Client: What is the target?

Consultant: It is a bacterial protein of the septum formation initiator family. The binder site consists almost entirely of loops.

Client: Here is the target sequence: MAEDPMEDAVTIEKLLGRKPQGKYEVAVRRVDGTPRVIKNAPFLDDGTPMPTTYWLVDPEDRLRISRLESTGAIDEAETEIGLDRLNESHLHYEEERNKAIGKDHKGPRPSGGVGGTRRGIKCLHAHYAWFLAGGNDPVGVWIENRLKIDKEINKWTQL

The starting design is a 64-residue minibinder: QRLTFNDFTDEETREFYRFMRERMRERNGAAADDRDDDDLFDGYDPDWYRDALREFQEYRRRRQ

Structure prediction before any mutation:
């Protein structure tokens, strides 16, 4: 059970391939304790807006989501879910993120919902990260169901 | 001296949004004039904000 912030920081830098430029905390861990999702502050250390609250840092998850995206899943998910439900999801994401922004903050604020957008799906990684962290996101549910189906197909086709 | 977003006053923030609206108008035409400030950055990530800041700093320097 690795709850040492220094050990987490070394691991996360390795997983991201770079040092994070803002404050974060680990939001989701694998069973073995390694970070799976991090929650970012709404600003980087230099004050740059950071619209994406949740990052998927687990390499296995990132690979599975990237493969899913390569099949045209973003367009498929948008079609099946619909823009109205997506707009509601983006608003909830934005509301959660903005609660961490001080009332007297000066300077530009982060804009948009998941992935910094209010319309459609920018990337599945951001949605899945939010879903894993407990977000009520129809895209996250859609992704989870698709990943379950792929796992069952692979179980029967592998020799 | 490098200006960061941490150094912004309310007036600099308003100036930045005006600059960004004009930059968007040059790229997208008059439709950008009708957007709220919050909508100008829809779909953009931190690297885009940093690029915009560099351009804003150049813009301010060139005005005088």
């Amino acid at each position: 059970m690795a709850e040492d912030p220094m050990e987490d920081a070394v691991t996360i830098e390795k997983l991201l391939g770079r040092k994070p430029q803002g404050k974060y905390e680990v939001a989701v861990r694998r069973v073995d304790g390694t970070p799976r999702v991090i929650k970012n502050a709404p600003f980087l250390d230099d004050g740059t807006p950071m619209p994406t609250t949740y990052w998927l840092v687990d390499p296995e998850d990132r690979l599975r989501i990237s493969r899913l995206e390569s099949t045209g899943a973003i367009d498929e998910a948008e079609t099946e879910i619909g823009l109205d439900r997506l707009n509601e999801s983006h608003l909830h994401y934005e509301e959660e993120r903005n609660k961490a922004i001080g009332k007297d903050h000066k300077g530009p604020r982060p804009s948009g919902g998941v992935g910094g957008t209010r319309r459609g799906i920018k990337c599945l990684h951001a949605h899945y990260a939010w879903f894993l962290a407990g977000g009520n996101d129809p895209v996250g549910v859609w992704i989870e169901n698709r990943l379950k189906i792929d796992k069952e197909i692979n179980k029967w086709t592998q020799l | 001296q490098r200006l960061t977003f941490n150094d912004f006053t309310d007036e600099e923030t308003r100036e930045f949004y005006r600059f960004m609206r004009e930059r968007m108008r040059e790229r997208n035409g008059a439709a950008a004039d009708d957007r709220d400030d919050d909508d100008l950055f829809d779909g953009y990530d931190p690297d885009w904000y940093r690029d915009a800041l560099r351009e804003f700093q150049e813009y301010r320097r060139r005005r005088q």

How do they meet?

Consultant: The binder's Phe5, Phe8, Thr13, Phe16 and Tyr17 gather around target Pro108. Its fourth helix, carrying Pro46, Tyr49 and Arg50, lies against the target loop from Leu44 to Pro51, while binder Asp42 and Gly43 hydrogen-bond to the stretch from Gly116 to Arg118. All structures and outcomes here come from computational predictions assessed at the interface, not from measurements. Each round edits the binder and is compared with the baseline, the best design so far.

Client: What does Phe8→Met + Glu11→Asp do?

Consultant: Predicted affinity falls, so the starting design remains the baseline. The Phe8 ring, in a loop, rests on target Gly107 and Pro108, whereas methionine touches only Pro108. Position 11, in the first helix, has no lasting contact either way. A flat ring may suit this surface better, though neither edit is isolated.

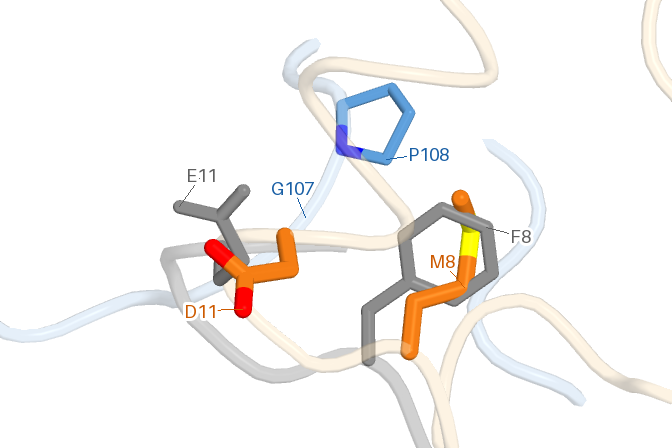
Phe8→Met + Glu11→Asp near target Gly107 and Pro108, with old side chains gray, new ones orange and target residues blue. The close-ups each come from a single predicted structure, whose polar contacts are dashed; the description keeps to bonds found in a majority of the models.

Client: And Thr4→Lys + Arg50→Tyr?

Consultant: The pair is computed to be strongly unfavorable, with no reliable placement of the binder. Thr4 only grazes target Asp46, but Arg50 forms a salt bridge with it and hydrogen-bonds to target Gln21 and Thr48. Tyrosine cannot supply that positive charge, though Lys4 could also be responsible.

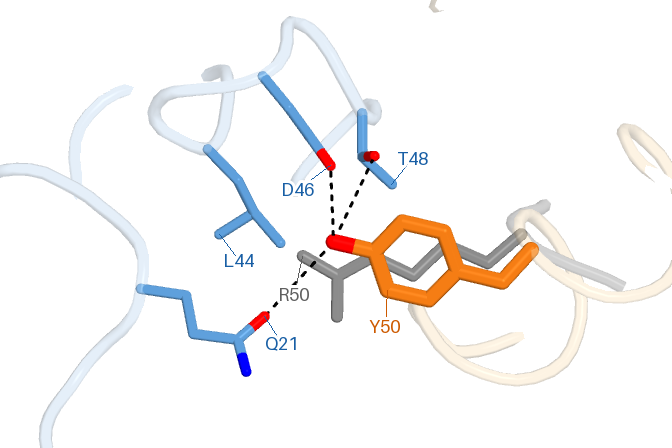
Arg50→Tyr beside target Gln21, Leu44, Asp46 and Thr48.

Client: What about Arg23→Lys + Phe41→Leu?

Consultant: Predicted affinity rises, and this becomes the baseline. Position 23, in the first helix, makes no sustained contact. In the third helix, Phe41 brushes target Ser111 and Gly116, and leucine only Ser111. Binder Asp42 gains hydrogen bonds to target Ser111 and the Gly112 backbone, so the benefit may be indirect.

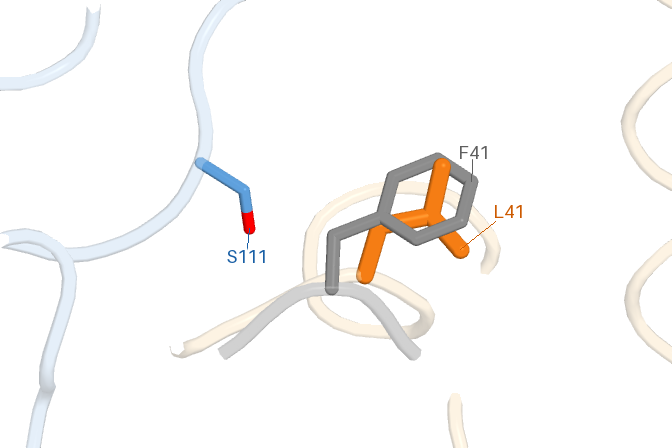
Phe41→Leu next to target Ser111.

Client: How does Thr4→Lys + Asp38→Gln + Arg50→Tyr fare?

Consultant: Predicted affinity drops sharply, and no dependable complex emerges. In the baseline, Asp38 in the third helix hydrogen-bonds through its backbone to target Ser111 and Arg118. Glutamine there does not rescue the Lys4 and Tyr50 pair, which again removes the charge facing target Asp46.

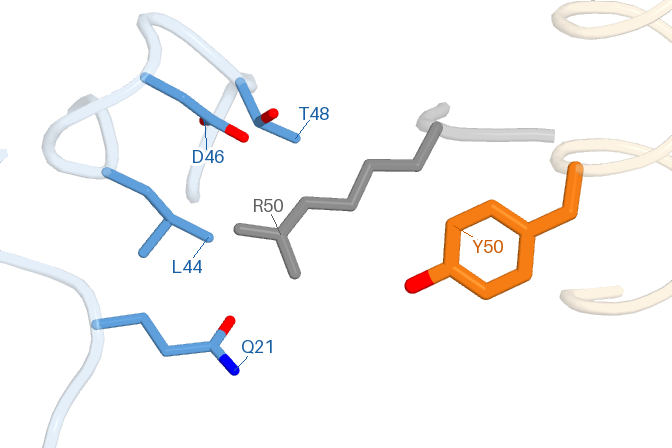
Arg50→Tyr laid onto the earlier pose, with target Gln21, Leu44, Asp46 and Thr48.

Client: Next is Leu41→Val + Pro46→Lys.

Consultant: That is computed to be highly unfavorable, leaving the binding pose uncertain. Leu41 hardly meets the target, but binder Pro46 nestles against target Leu44, Met50 and Pro51. A long, charged lysine probably suits that nonpolar patch poorly, although valine may contribute.

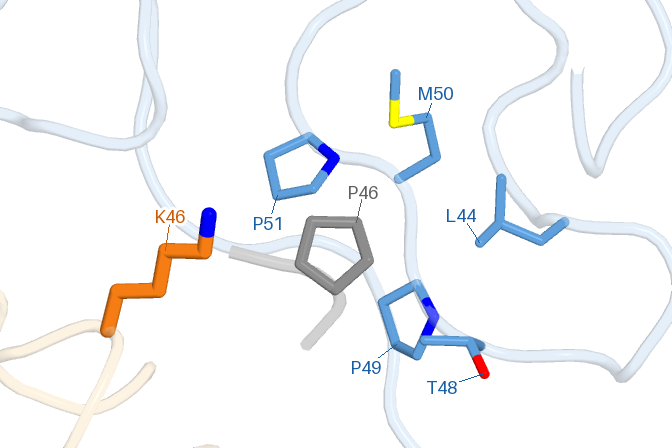
Pro46→Lys laid onto the earlier pose, among target Leu44, Thr48, Pro49, Met50 and Pro51.

Client: What happens with Asp38→Glu + Leu41→Met?

Consultant: These are computed to be favorable, and both enter the baseline. Glu38 keeps the backbone bond to target Ser111 but not Arg118, and Met41 lightly touches target Ser111 and Gly116. Binder Asp42 trades its bonds with Ser111 and Gly112 for bonds to target Thr117 and the Arg118 backbone. That rearrangement may help, but the credit cannot be divided.

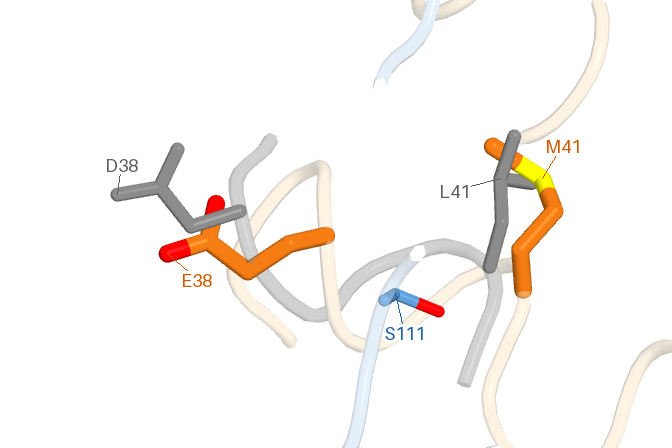
Asp38→Glu + Leu41→Met near target Ser111.

Client: And Phe8→Met + Met41→Leu?

Consultant: Predicted affinity falls, so the baseline stands. Met8 reaches both target Gly107 and Pro108 this time, so lost contact at that position is no general explanation. With Leu41 restored, binder Asp42 returns to target Ser111 and Gly112, suggesting that position 41 steers its neighbor.

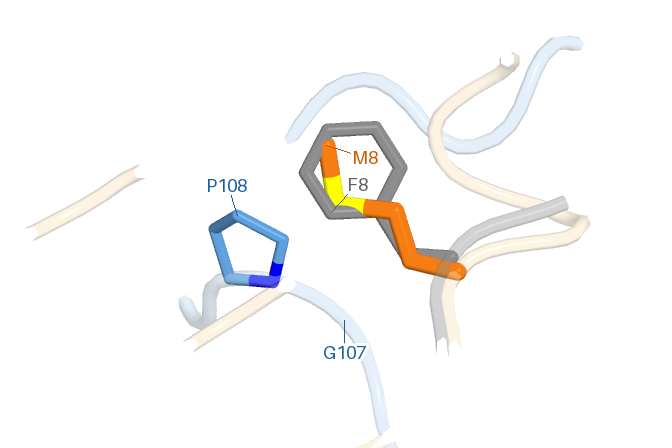
Phe8→Met against target Gly107 and Pro108.

Client: What comes of Phe5→His + Glu38→Phe?

Consultant: Predicted affinity falls steeply, and the binder has no clear position. Phe5, in the opening loop, spans both sides of the site, touching target Gly47, Thr48, Pro49 and Pro108. Histidine is smaller and more polar, which may weaken that bridge, while Phe38 puts a greasy ring near polar target Ser111.

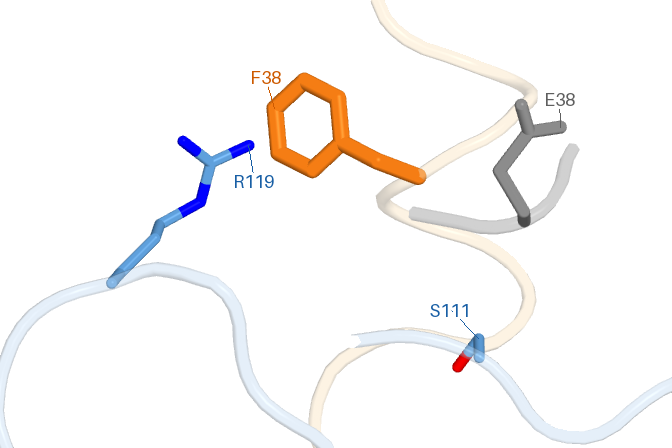
Glu38→Phe laid onto the earlier pose, near target Ser111 and Arg119.

Client: How about Phe16→Met + Asp39→Trp + Asp42→Tyr?

Consultant: The combination is computed to be very unfavorable and yields no trustworthy pose. It removes the Phe16 ring from target Pro108 and replaces Asp42, which bonds to target Thr117 and Arg118. Asp39 has no stable contact in this baseline. Swapping two acids for bulky aromatics plausibly suits this arginine-bearing loop badly.

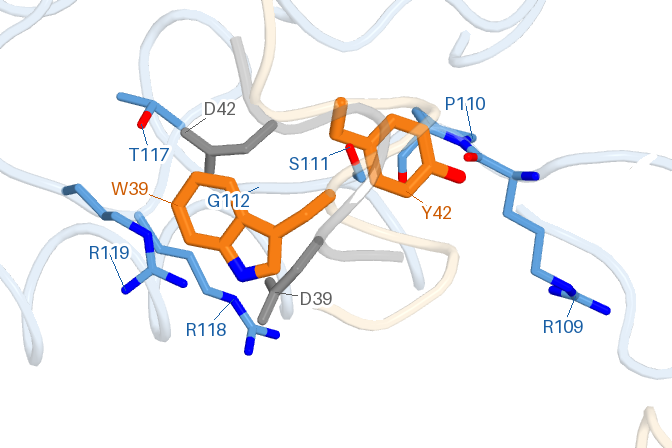
Asp42→Tyr + Asp39→Trp laid onto the earlier pose, along target Arg109 to Gly112 and Thr117 to Arg119.

Client: What does Phe16→Tyr + Tyr44→Phe give?

Consultant: A large fall in predicted affinity, despite merely adding one hydroxyl and removing another. Tyr16 still sits on target Pro108. Binder loop residue 44 still skims target Pro51, Gly116 and Lys122, now adding Thr52. Binder Glu38 loses its backbone bond to target Ser111, but the contacts hardly explain so big a drop.

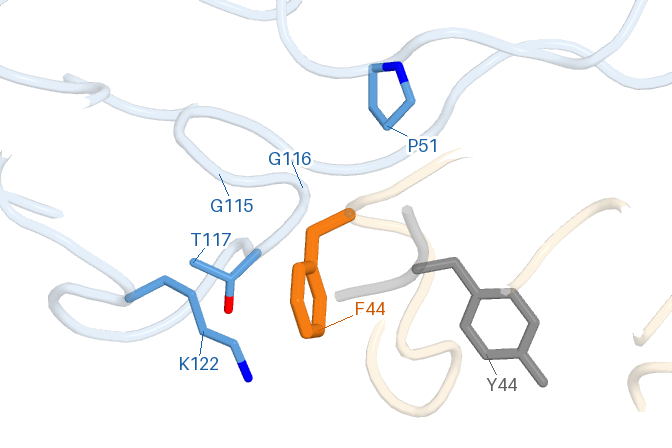
Tyr44→Phe near target Pro51, Gly115, Gly116, Thr117 and Lys122.

Client: And Glu38→Ile + Tyr49→Gly?

Consultant: Predicted affinity falls a long way, and the binder shifts. Tyr49 lies against target Pro49 and Pro51 and hydrogen-bonds to the Ser111 backbone, whereas glycine only grazes Thr48. Binder Asp42 also loses target Thr117 and Arg118, though Tyr44 picks up target Trp55. Ile38 keeps its backbone bond, so the missing ring is the likelier cause, especially as glycine tends to loosen helices.

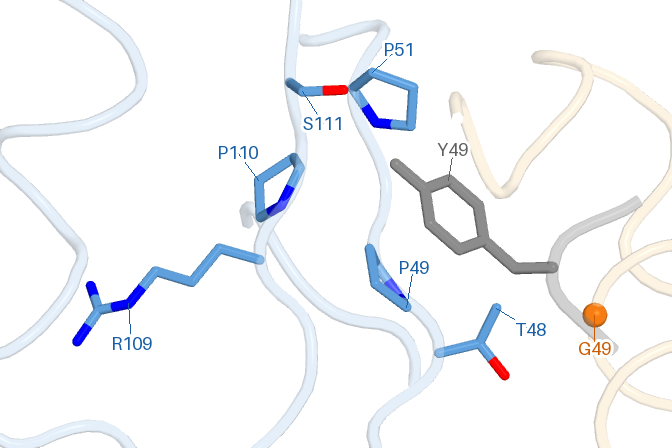
Tyr49→Gly facing target Thr48, Pro49, Pro51 and Arg109 to Ser111.

Client: What about Phe5→Thr + Asp42→Glu + Arg50→His?

Consultant: Together they are computed to be heavily unfavorable, with no credible docked arrangement. Threonine is probably too small to span target Pro49 and Pro108, glutamate lengthens the side chain bonded to target Thr117, and histidine is a short, mostly neutral partner for target Asp46. Any of these could matter.

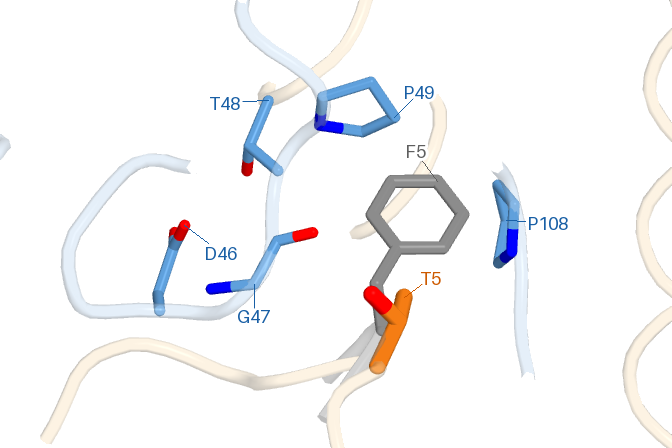
Phe5→Thr beside target Asp46, Gly47, Thr48, Pro49 and Pro108.

Client: Next comes Asp10→Arg + Glu38→Gln + Arg50→Gln.

Consultant: Predicted affinity declines sharply. Gln50 hydrogen-bonds to target Asp46 and Thr48 but gives up the salt bridge and the bond to Gln21. Arg10, in the first helix, still touches target Lys106, now pairing two positive side chains, and Gln38 adds contact with target Arg109. Binder Tyr49 also loses its bond to target Ser111. Several charges change, so no single cause stands out.

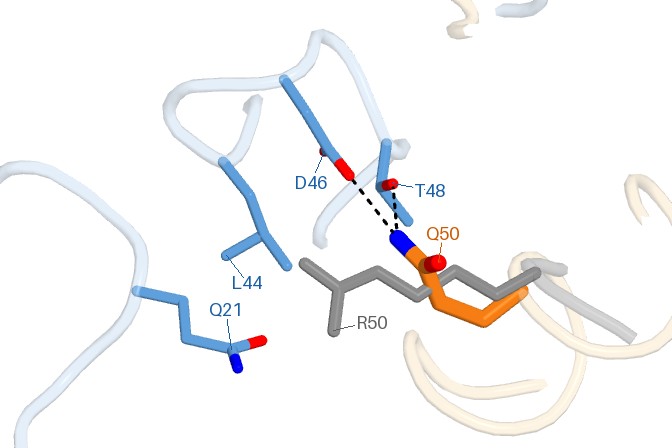
Arg50→Gln with target Gln21, Leu44, Asp46 and Thr48.

Client: How does Arg2→Pro + Asp10→Glu + Trp48→Gln turn out?

Consultant: Predicted affinity rises, and all three join the baseline. Binder positions 2 and 48 have no persistent target contact, and Glu10 rests on target Lys106 as aspartate did. Binder Thr4 and Asn6 gain hydrogen bonds to the target Asp46 backbone, while Phe8 and Thr13 lose some contact with target Gly107. Proline may settle the opening loop, but that is an inference.

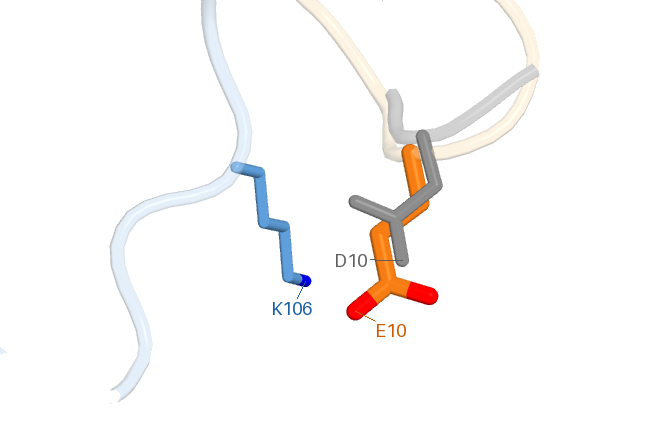
Asp10→Glu next to target Lys106.

Client: And Phe5→Leu + Glu38→Met?

Consultant: This pair is computed to be strongly unfavorable. Leucine keeps target Gly47, Thr48 and Pro108 but misses Pro49, and binder Thr4 lets go of target Asp46. In this baseline Glu38 forms a salt bridge with target Arg109, despite lying near the like-charged Glu94, and methionine forfeits it. Both losses could contribute.

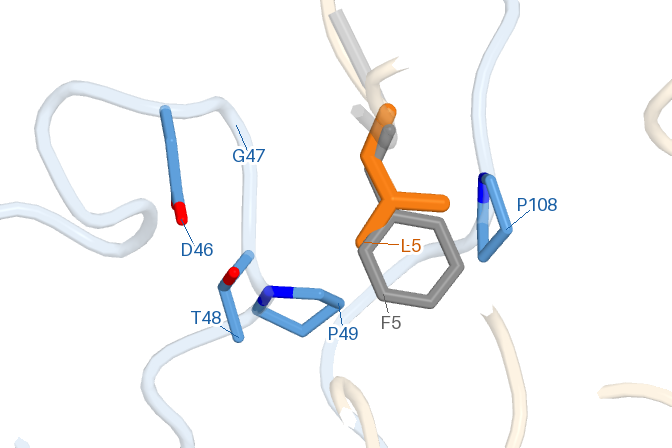
Phe5→Leu beside target Asp46, Gly47, Thr48, Pro49 and Pro108.

Client: What does Asp39→Ala + Arg50→Ile do?

Consultant: Predicted affinity is essentially unchanged, and the baseline stays. Ile50 only leans on target Thr48, without arginine's polar bonds. Ala39 loses the salt bridge that Asp39 now makes with target Arg118, but binder Asp42 takes it over, leaving Thr117. Arg50 therefore seems replaceable here, and its lost charge alone is unlikely to explain the earlier drops.

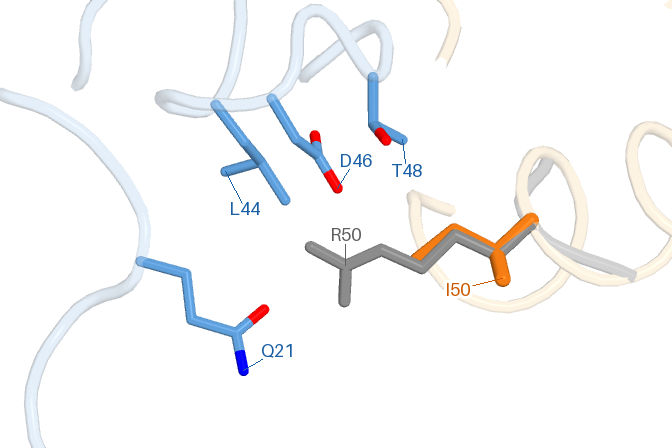
Arg50→Ile near target Gln21, Leu44, Asp46 and Thr48.

Client: What about Asp39→Glu + Tyr49→Asp + Arg50→Asn?

Consultant: Predicted affinity plunges, and the pose can no longer be trusted. Glu39 retains a negative charge for target Arg118, and Asn50 shortens the side chain facing target Asp46. The main suspect is Asp49, a small acid replacing the ring that covers target Pro49 and Pro51, though it is not isolated.

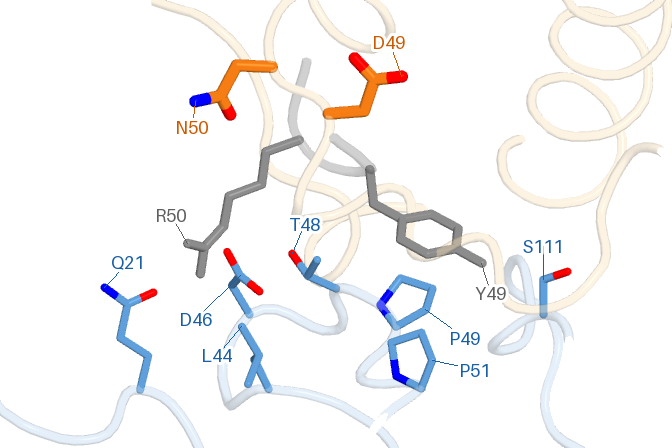
Tyr49→Asp + Arg50→Asn laid onto the earlier pose, with target Gln21, Leu44, Asp46, Thr48, Pro49, Pro51 and Ser111.

Client: And Thr13→Asn + Glu38→Arg?

Consultant: The computed effect is about neutral, so neither is kept. Asn13 touches target Lys106, Gly107 and Pro108 but lacks threonine's bond to the Lys106 backbone. Arg38 loses the salt bridge to target Arg109 and sits near the positive Arg118, yet retains its backbone bond to Ser111. It also removes the like-charge pairing with target Glu94, which may compensate.

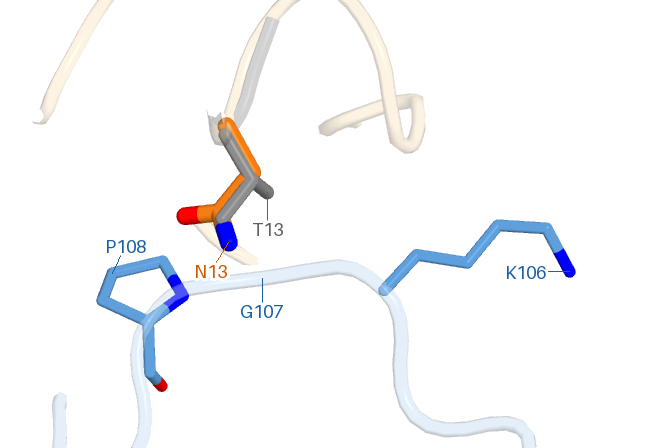
Thr13→Asn against target Lys106, Gly107 and Pro108.

Client: How does Phe8→Tyr + Asp42→Asn + Arg50→Phe fare?

Consultant: It is computed to be markedly unfavorable, with no convincing pose. Tyr8 adds a hydroxyl to a ring that lies on target Pro108, Asn42 removes the charge near target Thr117 and Arg118, and Phe50 brings a bulky ring toward target Asp46. Their effects cannot be separated.

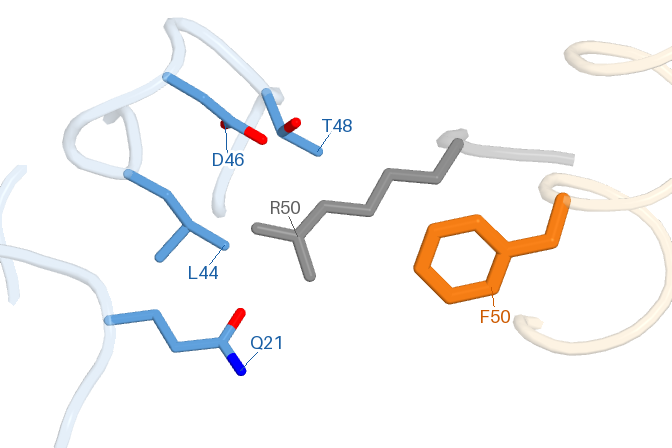
Arg50→Phe laid onto the earlier pose, beside target Gln21, Leu44, Asp46 and Thr48.

Client: Which design is best overall?

Consultant: The one carrying Arg2→Pro + Asp10→Glu + Arg23→Lys + Asp38→Glu + Phe41→Met + Trp48→Gln. Its predicted affinity is far above the starting design's, and its interface is modelled with confidence.

Its sequence is: QPLTFNDFTEEETREFYRFMREKMRERNGAAADDRDDEDLMDGYDPDQYRDALREFQEYRRRRQ

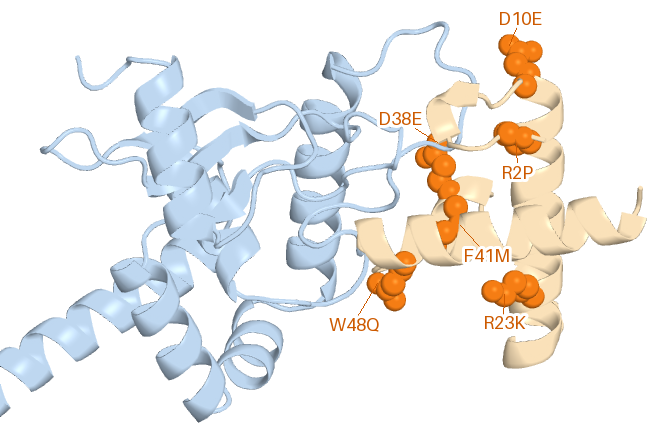
The whole final complex, with the target pale blue, the binder pale orange and side chains that differ from the start as orange spheres.

Client: So what does this target want from a binder?

Consultant: The predictions favor rings against its prolines: binder Phe5 bridging target Pro49 and Pro108, Phe8, Phe16 and Tyr17 around Pro108, and Tyr49 over Pro49 and Pro51. They also favor compact, nonpolar Pro46 against target Leu44 and Met50.

Polar groups complete the interface. Binder Thr4 and Asn6 bond to the backbone around target Asp46, Gly43 to Gly116, and Asp42 to Thr117 and Arg118, apparently steered by Met41. Binder Glu10, Glu38 and Asp39 face target Lys106, Arg109 and Arg118, while Arg50 pairs with target Asp46. Some of these charges look negotiable, since Arg38 and Ala39 with Ile50 appear in variants computed to be about neutral.

Because every round combines edits, the warnings are inferences. The predictions argue against shrinking binder Phe5 or Tyr49, putting lysine at 46, replacing Asp42, or placing aromatics at 50. Even shifting hydroxyls at 16 and 44 is computed to be costly. They favor keeping the central contacts intact and refining the residues around them.